Engineer: The surface our antibody Fv covers is mostly helical, with acidic, basic and nonpolar side chains. It belongs to a xylose isomerase-like TIM barrel domain-containing protein from Gammaproteobacteria.

Target: MPEPHRRLDQSRPGRYPRRGRGDREYGGPGHQPGWRFEHLAEIIEQVDDKSRVGVCIDTCHAFAAGYDLRTPEACTATLDEFGKVVGFDYLRGMHLNDAKSEFASRVDRHHSLGRGNIGLDAFTTIMRDPRIDEIPLVLETIEPEIWAEEIAWLRAQAANE

Starting Fv: VH: QVQLQESGPGLVKPSETLSLTCTVSGYSSSSVYFDGWIRQPPGKGLEWIGSIFNRRRTYYNPSLKTRVTISVDTSKNQFSLKLSSVTAADTAVYYCARDGYVSRRRRRRRIDAFAIWGQGTMVTVSS VL: QSALTQPPSASGSPGQSVTISCTGTSSDIGFHNRVSWYQQHPGKAPKLMIYEVSYRPSGVPDRFSGSKSGNTASLTVSGLQAEDEADYYCSSLGNKARDVFGGGTKLTVL

Computed backbone of the complex, before any changes:
């Protein structure tokens, strides 16, 4: 079954470039065990025209790969590591999903925000990071009946202190 | 505010290992930072040696990678440089440095520049 | 060798403006904004003057400005003062967290 998609901002449809071999989402079932931001940086390095490559980070996939998000400090550290190794100029989108799977399990199982093993602090931290303000954010959470509430909650985090 | 101070021997014999320590003092509002070593031969420019992120991941200048180790002693608030098999070409002022940090309201992050520098220590490689 | 090219020297008279260039590749400068400028007086540690192409840390006068176009970053010092006489280095944080410095520019205030 395909994972559901929701636009976070109904006035700005989620779009990010998919070009050549460098334009793709990273993470999900079947990606190589132990993937790291260095692997994304290596792919980018191999592309001649950097304007044609971008990455998308899925919070559940990153958590499963061993990037901790469970506290504001851990989430900030993960985002700062991404900034050092890859750089936010290459970030074209994020998928915001909580996780049924455990930290570093290498198992990609989405959950609704706040109902999985990541927790809400990650998503508040992400919504308030100015490096993420201009990119598409997409939910792939598993409970369609609450998607409207999840989107409203995320928007409130961006507006609030 | 954070302060950095280099320490170590000022004279090292050729073929031996240069070993320096950077002691970190003062208050930091972030527990995650990017610490680096940069050197400057007399009369010449700055050369990045390597860095350590979050006291865990190291990144090295490819030209020095086989001779460089950067490590951390969190109990002493120190990070260290070892450079093996030194020659006269390794004579330089050695600096430790830490990346900058910006805080605006509730939005805090590291920046991609070295904002805090030690005073530097001269290391001469000579018989 | 440095991957970032700067002129070895620059000069200007008090009150004038001087621009120092820093040229690299698309991966060093052109595509990303992880470009910085440092000032170094003789015998002193470098001081960060500009980060992320154009931002000044607190305490840096607004007569120091940065920009980039294509693969070239620029530092402009306006209203030159005697204390601006120093060495200036650009730097870039590249892929895989590799820092690179330019060769440096000696700025002389005439």
């Amino acid at each position: 079954m395909p994972e559901p998609h929701r636009r976070l901002d109904q006035s700005r449809p989620g779009r990010y470039p998919r070009r050549g071999r460098g334009d793709r989402e990273y993470g999900g079932p079947g990606h190589q065990p132990g993937w790291r931001f260095e692997h994304l940086a290596e792919i980018i390095e191999q592309v001649d025209d950097k304007s044609r490559v971008g990455v998308c980070i899925d919070t559940c996939h990153a958590f499963a790969a061993g990037y901790d998000l469970r506290t504001p400090e851990a989430c900030t550290a993960t985002l700062d590591e991404f900034g050092k190794v890859v750089g936010f100029d290459y970030l074209r989108g994020m998928h915001l999903n909580d996780a049924k799977s455990e930290f570093a399990s290498r198992v990609d199982r989405h959950h609704s925000l706040g109902r999985g093993n990541i927790g809400l602090d990650a998503f508040t931290t992400i919504m308030r990071d100015p490096r993420i303000d201009e990119i598409p954010l997409v939910l792939e959470t598993i409970e369609p009946e609450i998607w409207a509430e999840e989107i409203a909650w995320l928007r409130a985090q961006a507006a609030n202190e | 505010q954070v302060q950095l101070q280099e320490s170590g021997p000022g004279l090292v014999k050729p073929s031996e290992t240069l070993s320096l320590t950077c002691t970190v003092s003062g208050y930091s509002s972030s527990s995650v930072y990017f610490d680096g070593w940069i050197r400057q031969p007399p009369g010449k420019g700055l050369e990045w040696i390597g860095s350590i992120f979050n006291r865990r991941r190291t990144y090295y200048n490819p030209s020095l990678k086989t001779r460089v180790t950067i490590s951390v002693d969190t109990s002493k608030n120190q990070f260290s440089l070892k450079l093996s098999s030194v020659t006269a070409a390794d004579t330089a002022v050695y600096y430790c440095a830490r990346d900058g940090y910006v805080s605006r309201r509730r939005r805090r992050r590291r920046i991609d520049a070295f904002a805090i520098w030690g005073q530097g220590t001269m290391v001469t490689v000579s018989s | 060798q440095s991957a970032l090219t700067q002129p070895p020297s620059a000069s200007g008279s008090p009150g004038q403006s001087v621009t120092i260039s820093c040229t690299g590749t698309s991966s060093d400068i052109g595509f990303h904004n992880r470009v910085s400028w440092y000032q170094q007086h003789p015998g002193k540690a470098p001081k960060l003057m500009i980060y992320e192409v154009s931002y000044r840390p607190s305490g840096v006068p607004d007569r120091f400005s940065g920009s980039k176009s294509g693969n070239t970053a620029s530092l402009t010092v306006s209203g030159l003062q005697a204390e601006d006489e120093a060495d200036y280095y650009c730097s870039s944080l590249g892929n895989k967290a590799r820092d690179v410095f330019g060769g440096g520019t000696k700025l002389t205030v005439l």

Analyst: Numbering is sequential along each chain, and residues without a VH or VL label are the target's. Every structure and outcome here is computed, not measured. We compare each candidate with the template, the best design so far.

Engineer: Does VH A115D hurt or help binding?

Analyst: It hurts, by prediction. Neither residue at this CDR-H3 position keeps a target contact. Elsewhere, VH R57 gains a salt bridge to E81, while VH R110 leaves D80 and VL H32 leaves D89, so the effect seems indirect.

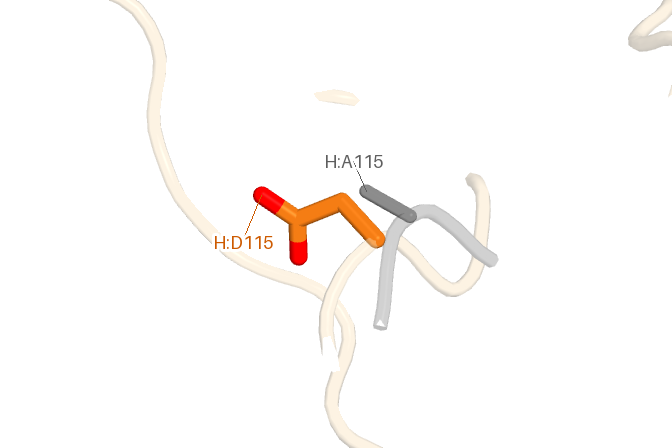
VH A115D has no target residue close enough to draw; close-ups show old side chains gray, new ones orange and target residues blue. In every panel, a dashed line is a polar contact in that particular model; the description keeps to bonds found in a majority of the models.

Engineer: My colleague thinks VH D99T with VL R98F binds more poorly. Is that true?

Analyst: Yes, far more poorly in the prediction, with no reliable placement on the target. The swaps remove salt bridges from VH D99 to K84 and VL R98 to E45. Either loss could be responsible.

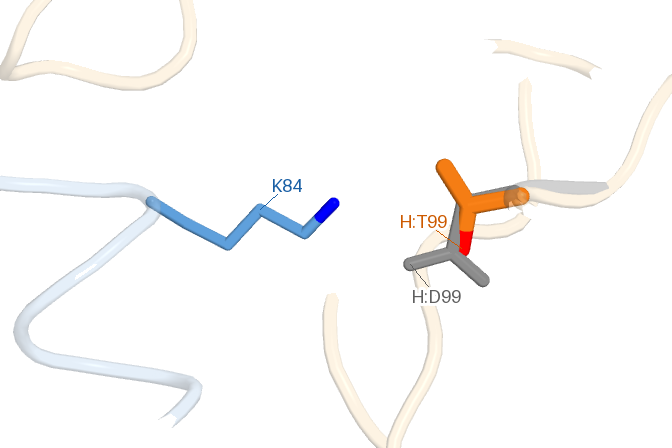
VH D99T beside K84, with the variant laid onto the earlier pose.

Engineer: How would you describe the impact of VH Y59M?

Analyst: Strongly negative, as modelled. This CDR-H2 tyrosine hydrogen-bonds to E38 and rests against V85. Methionine lacks both hydroxyl and ring, which may explain why no convincing complex emerges.

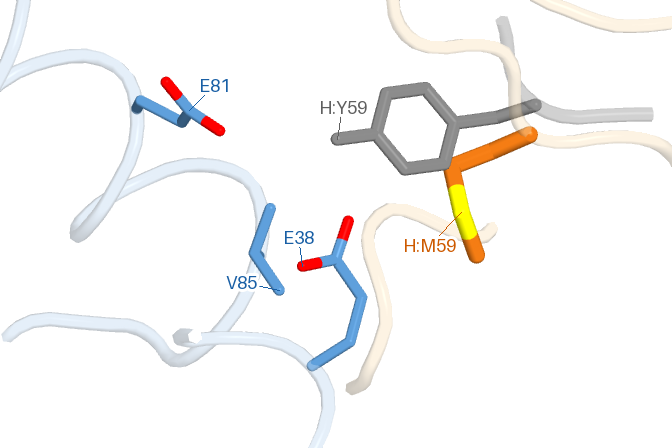
VH Y59M with E38, E81 and V85.

Engineer: What follows from VL S26L with VL S27Y?

Analyst: Decline, predicted to be steep, leaving the binding position uncertain. Both CDR-L1 serines only graze K50, and VL S26 also brushes D48. Such light contacts don't explain the result, though bulkier residues may crowd this edge.

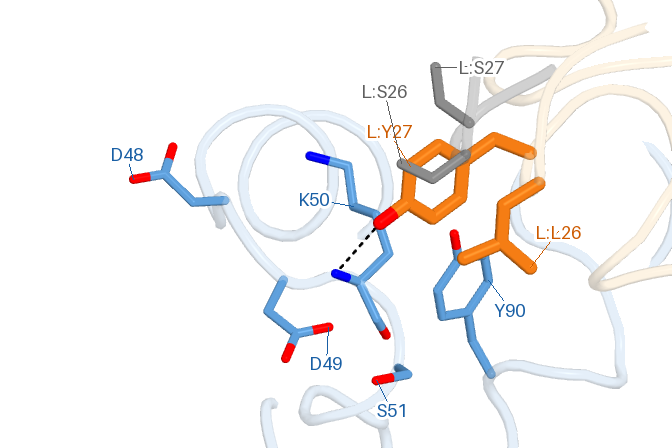
VL S26L and S27Y near D48, K50, S51 and Y90.

Engineer: Does VL A97V help or hurt?

Analyst: It hurts badly in the model, which finds no dependable fit. This CDR-L3 alanine nestles against K84, and their backbones share a hydrogen bond. A larger side chain plausibly prevents so close an approach.

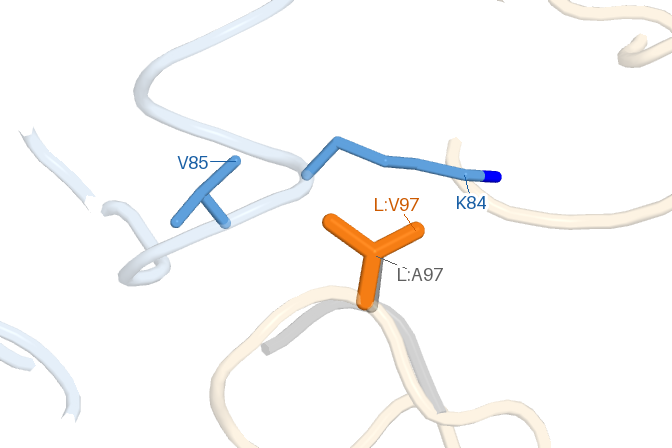
VL A97V with K84 and V85.

Engineer: Is my colleague right that VL R34Q weakens binding?

Analyst: Yes, that is the prediction. The CDR-L1 arginine hydrogen-bonds to the backbone of G83 and K84, near a helix end where carbonyls tend to welcome positive charge. The shorter, neutral glutamine holds no lasting contact. VH I111 also loses its backbone bond to K84, and VH R110 nears that like-charged lysine. New bonds from VH R57 and VH Y59 to E81 apparently don't compensate.

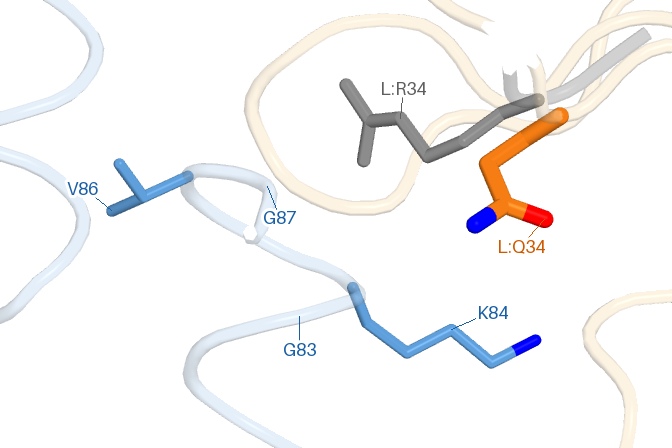
VL R34Q with G83, K84, V86 and G87.

Engineer: What impact does VL A97K have?

Analyst: A strongly negative one, by prediction, with no trustworthy arrangement of the complex. Lysine puts length and positive charge where alanine meets K84. Since valine also fares badly, size is the simpler explanation.

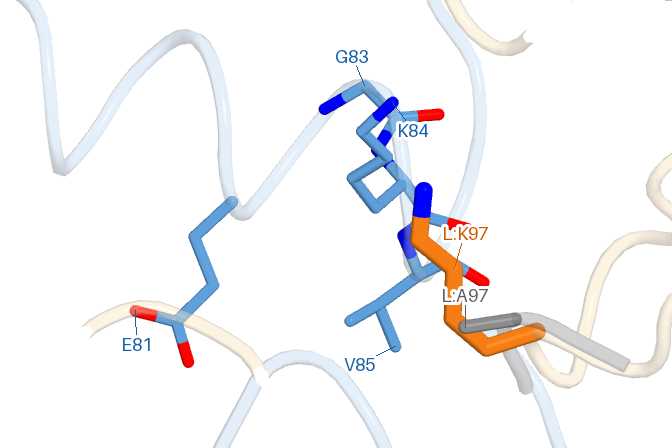
VL A97K near E81, G83, K84 and V85, laid onto the earlier pose.

Engineer: Give me a verdict on VL R34L.

Analyst: Decline, and a large predicted one, without a credible docking position. Leucine's side chain cannot donate hydrogen bonds to the G83 and K84 backbone, which again suggests those bonds matter.

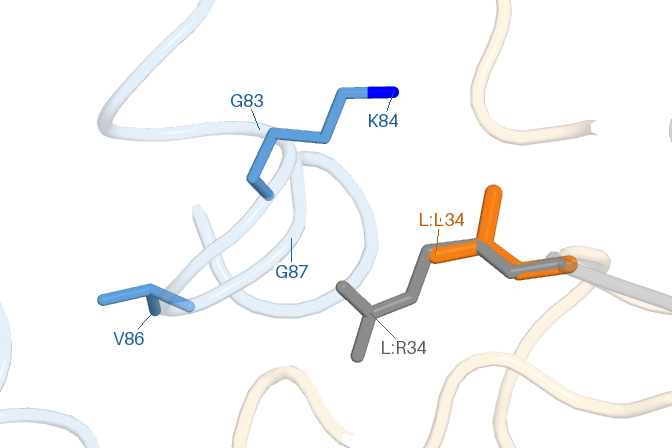
VL R34L near G83, K84, V86 and G87, laid onto the earlier pose.

Engineer: Does VH R110N hurt or help?

Analyst: It hurts computed binding. In CDR-H3, the arginine lies against D80, whereas asparagine touches K84. The backbone bond from VH I111 to K84 disappears, as does the VL H32 contact with D89, and VH R107 approaches the like-charged R128. The long, basic side chain may help seat this loop.

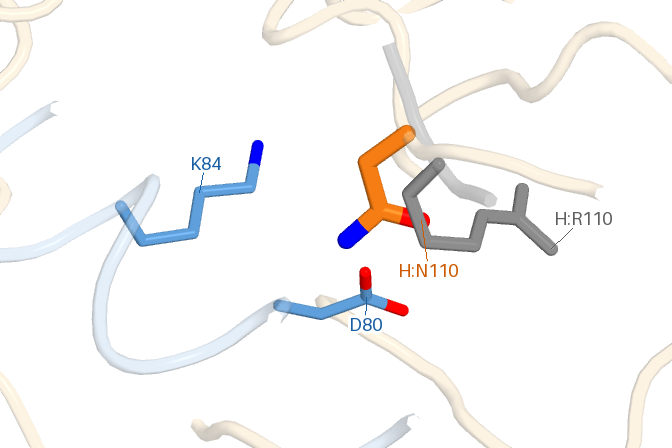
VH R110N with D80 and K84.

Engineer: My colleague expects VL K96L with VL D99E to bind more poorly. Do you agree?

Analyst: No, it is predicted to bind more strongly, and becomes the template. Leucine trades lysine's salt bridges to E42 and E45 for a fit against E38, A41 and E42, keeping the backbone bond to V85. VH R57 loses its salt bridge to E38. VL 99 has no steady target contact either way, but the swaps come together, so neither can take the credit.

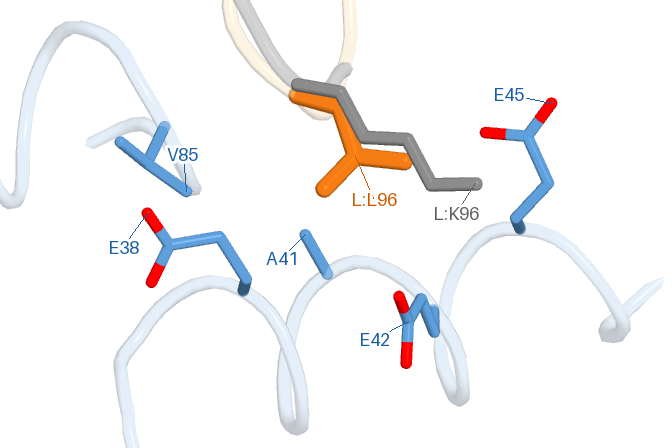
VL K96L with E38, A41, E42, E45 and V85.

Engineer: How would you describe the effect of VL A97Q?

Analyst: Very negative, the model suggests, and the Fv's placement becomes doubtful. Glutamine is neutral and polar, yet fares like valine and lysine. Alanine's snug contact and backbone bond with K84 probably leave little spare room.

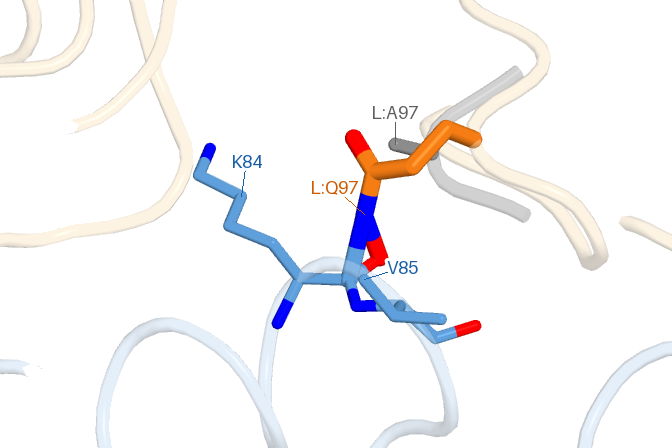
VL A97Q with K84 and V85.

Engineer: And VL N95L?

Analyst: Improvement, as predicted, so the template takes it. The CDR-L3 asparagine touches only A41, while leucine also reaches I44, E45, V86 and Y90. This largely nonpolar patch joins separate stretches of the target, and covering it with a hydrophobic side chain likely explains the gain.

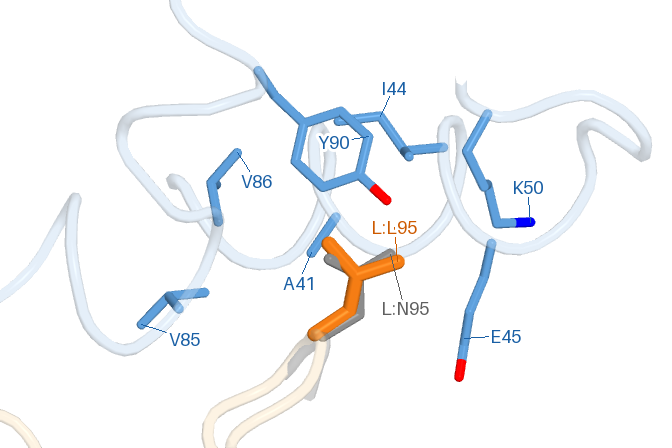
VL N95L with A41, I44, E45, V86 and Y90.

Engineer: Does VL F31A with VL R34L help or hurt?

Analyst: It hurts modelled binding. The phenylalanine covers K50, S51, D89 and Y90, a patch alanine merely skims. Leucine only brushes D89, giving up the arginine's bonds to the backbone of G83 and, in this template, V86. VH V32 gains contact with D80, but VH F53 leaves K84 and VL L96 leaves E42. VL R34L is already unfavorable alone in the starting design, so the ring's share is unclear.

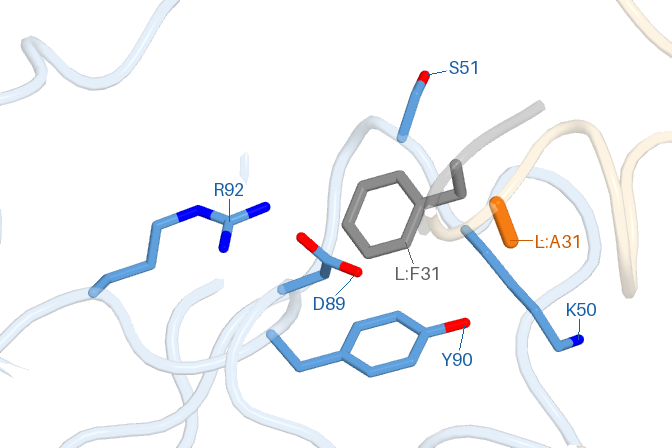
VL F31A with K50, S51, D89, Y90 and R92.

Engineer: Does VH R107Y bind more poorly, as my colleague suspects?

Analyst: No, the prediction is stronger binding, and this candidate becomes the template. The CDR-H3 arginine lies against R128, whereas tyrosine settles on P130. Aromatic rings pair well with proline, and shedding positive charge beside R128 may help too. VH R106 gains a hydrogen bond to the Q157 backbone, while VL S27 loses contact with K50.

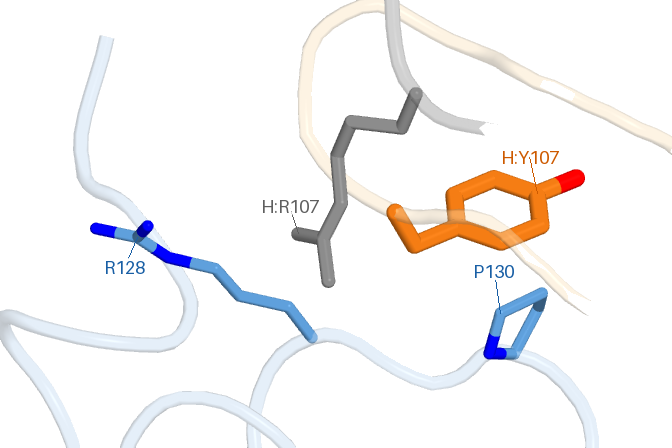
VH R107Y with R128 and P130, the old binder laid onto the new pose.

Engineer: What is the impact of VH F53Y with VH D99H?

Analyst: Sharply negative, by prediction. The CDR-H2 phenylalanine spans D80, E81 and K84. Tyrosine keeps only E81 of these and hydrogen-bonds to the A77 backbone. Histidine replaces aspartate's salt bridge to K84 with a hydrogen bond, and VH R106 loses its bond to Q157. A weaker hold on K84 is a plausible cause, but neither swap is isolated.

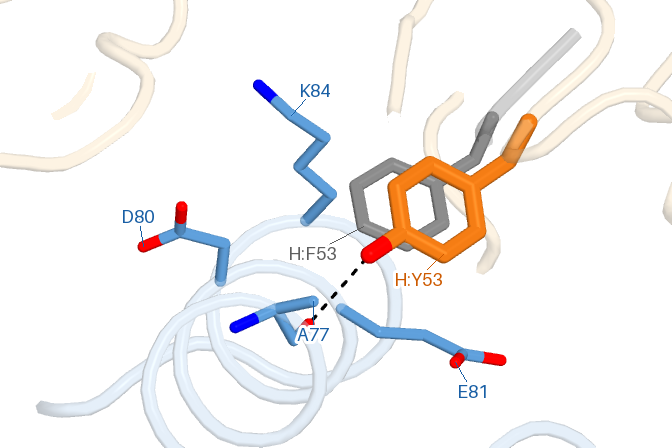
VH F53Y with A77, D80, E81 and K84.

Engineer: A verdict on the consequence of VL L96K?

Analyst: None, as predicted binding is about the same, and the template stays. Lysine restores the salt bridges to E42 and E45, gives up E38 and A41, and keeps the V85 backbone bond. Either side chain seems to serve here, which cautions against crediting leucine for the earlier paired gain.

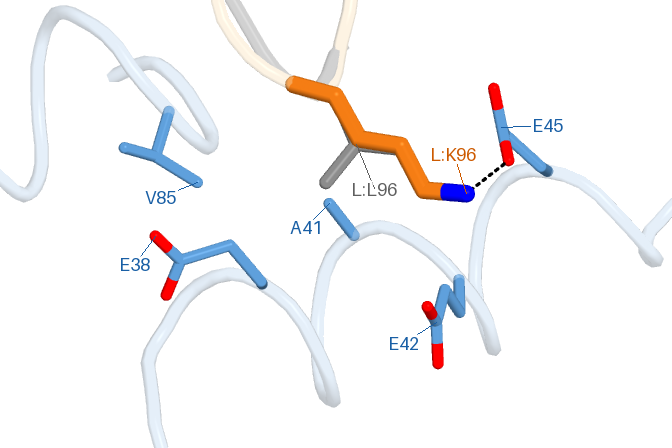
VL L96K with E38, A41, E42, E45 and V85.

Engineer: Which design is best overall?

Analyst: The one carrying VH R107Y and VL N95L, K96L and D99E. Its predicted binding is far better than the start's, and its interface is modelled with confidence.

Final Fv: VH: QVQLQESGPGLVKPSETLSLTCTVSGYSSSSVYFDGWIRQPPGKGLEWIGSIFNRRRTYYNPSLKTRVTISVDTSKNQFSLKLSSVTAADTAVYYCARDGYVSRRRYRRRIDAFAIWGQGTMVTVSS VL: QSALTQPPSASGSPGQSVTISCTGTSSDIGFHNRVSWYQQHPGKAPKLMIYEVSYRPSGVPDRFSGSKSGNTASLTVSGLQAEDEADYYCSSLGLLAREVFGGGTKLTVL

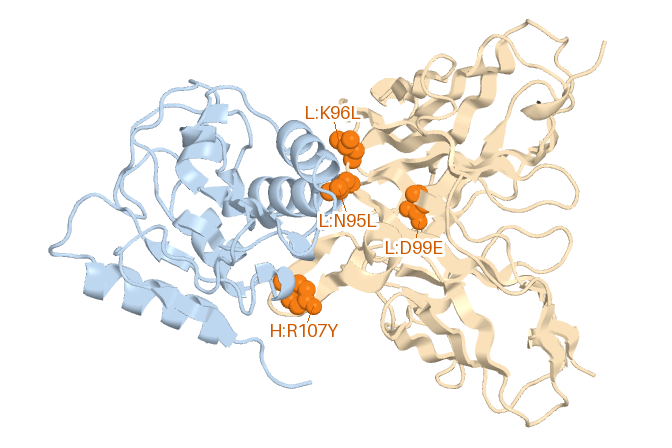
The final complex, with the target pale blue, the binder pale orange and side chains that differ from the start as orange spheres.

Engineer: So what does this target want from a binder?

Analyst: The predictions favor a close grip around K84. VH D99 and VH D112 supply negative charge, VH F34 and VH F53 supply aromatic rings, and VH I111 and VL A97 make backbone bonds. They also favor arginine at VL 34 for the helix-end backbone and at VH 110 beside D80, and tyrosine at VH 59 for E38 and V85.

The clearest predicted gains come from leucine at VL 95, on the patch around I44, V86 and Y90, and tyrosine at VH 107, against P130. VL 96 accepts leucine or lysine.

Avoid enlarging VL A97, removing the hydrogen-bonding side chains at VL 34 and VH 59, or placing aspartate at VH 115. Evidence from paired swaps is less certain, but favors keeping the salt bridges at VH D99 and VL R98, the ring at VL F31, and small residues at VL 26 and VL 27.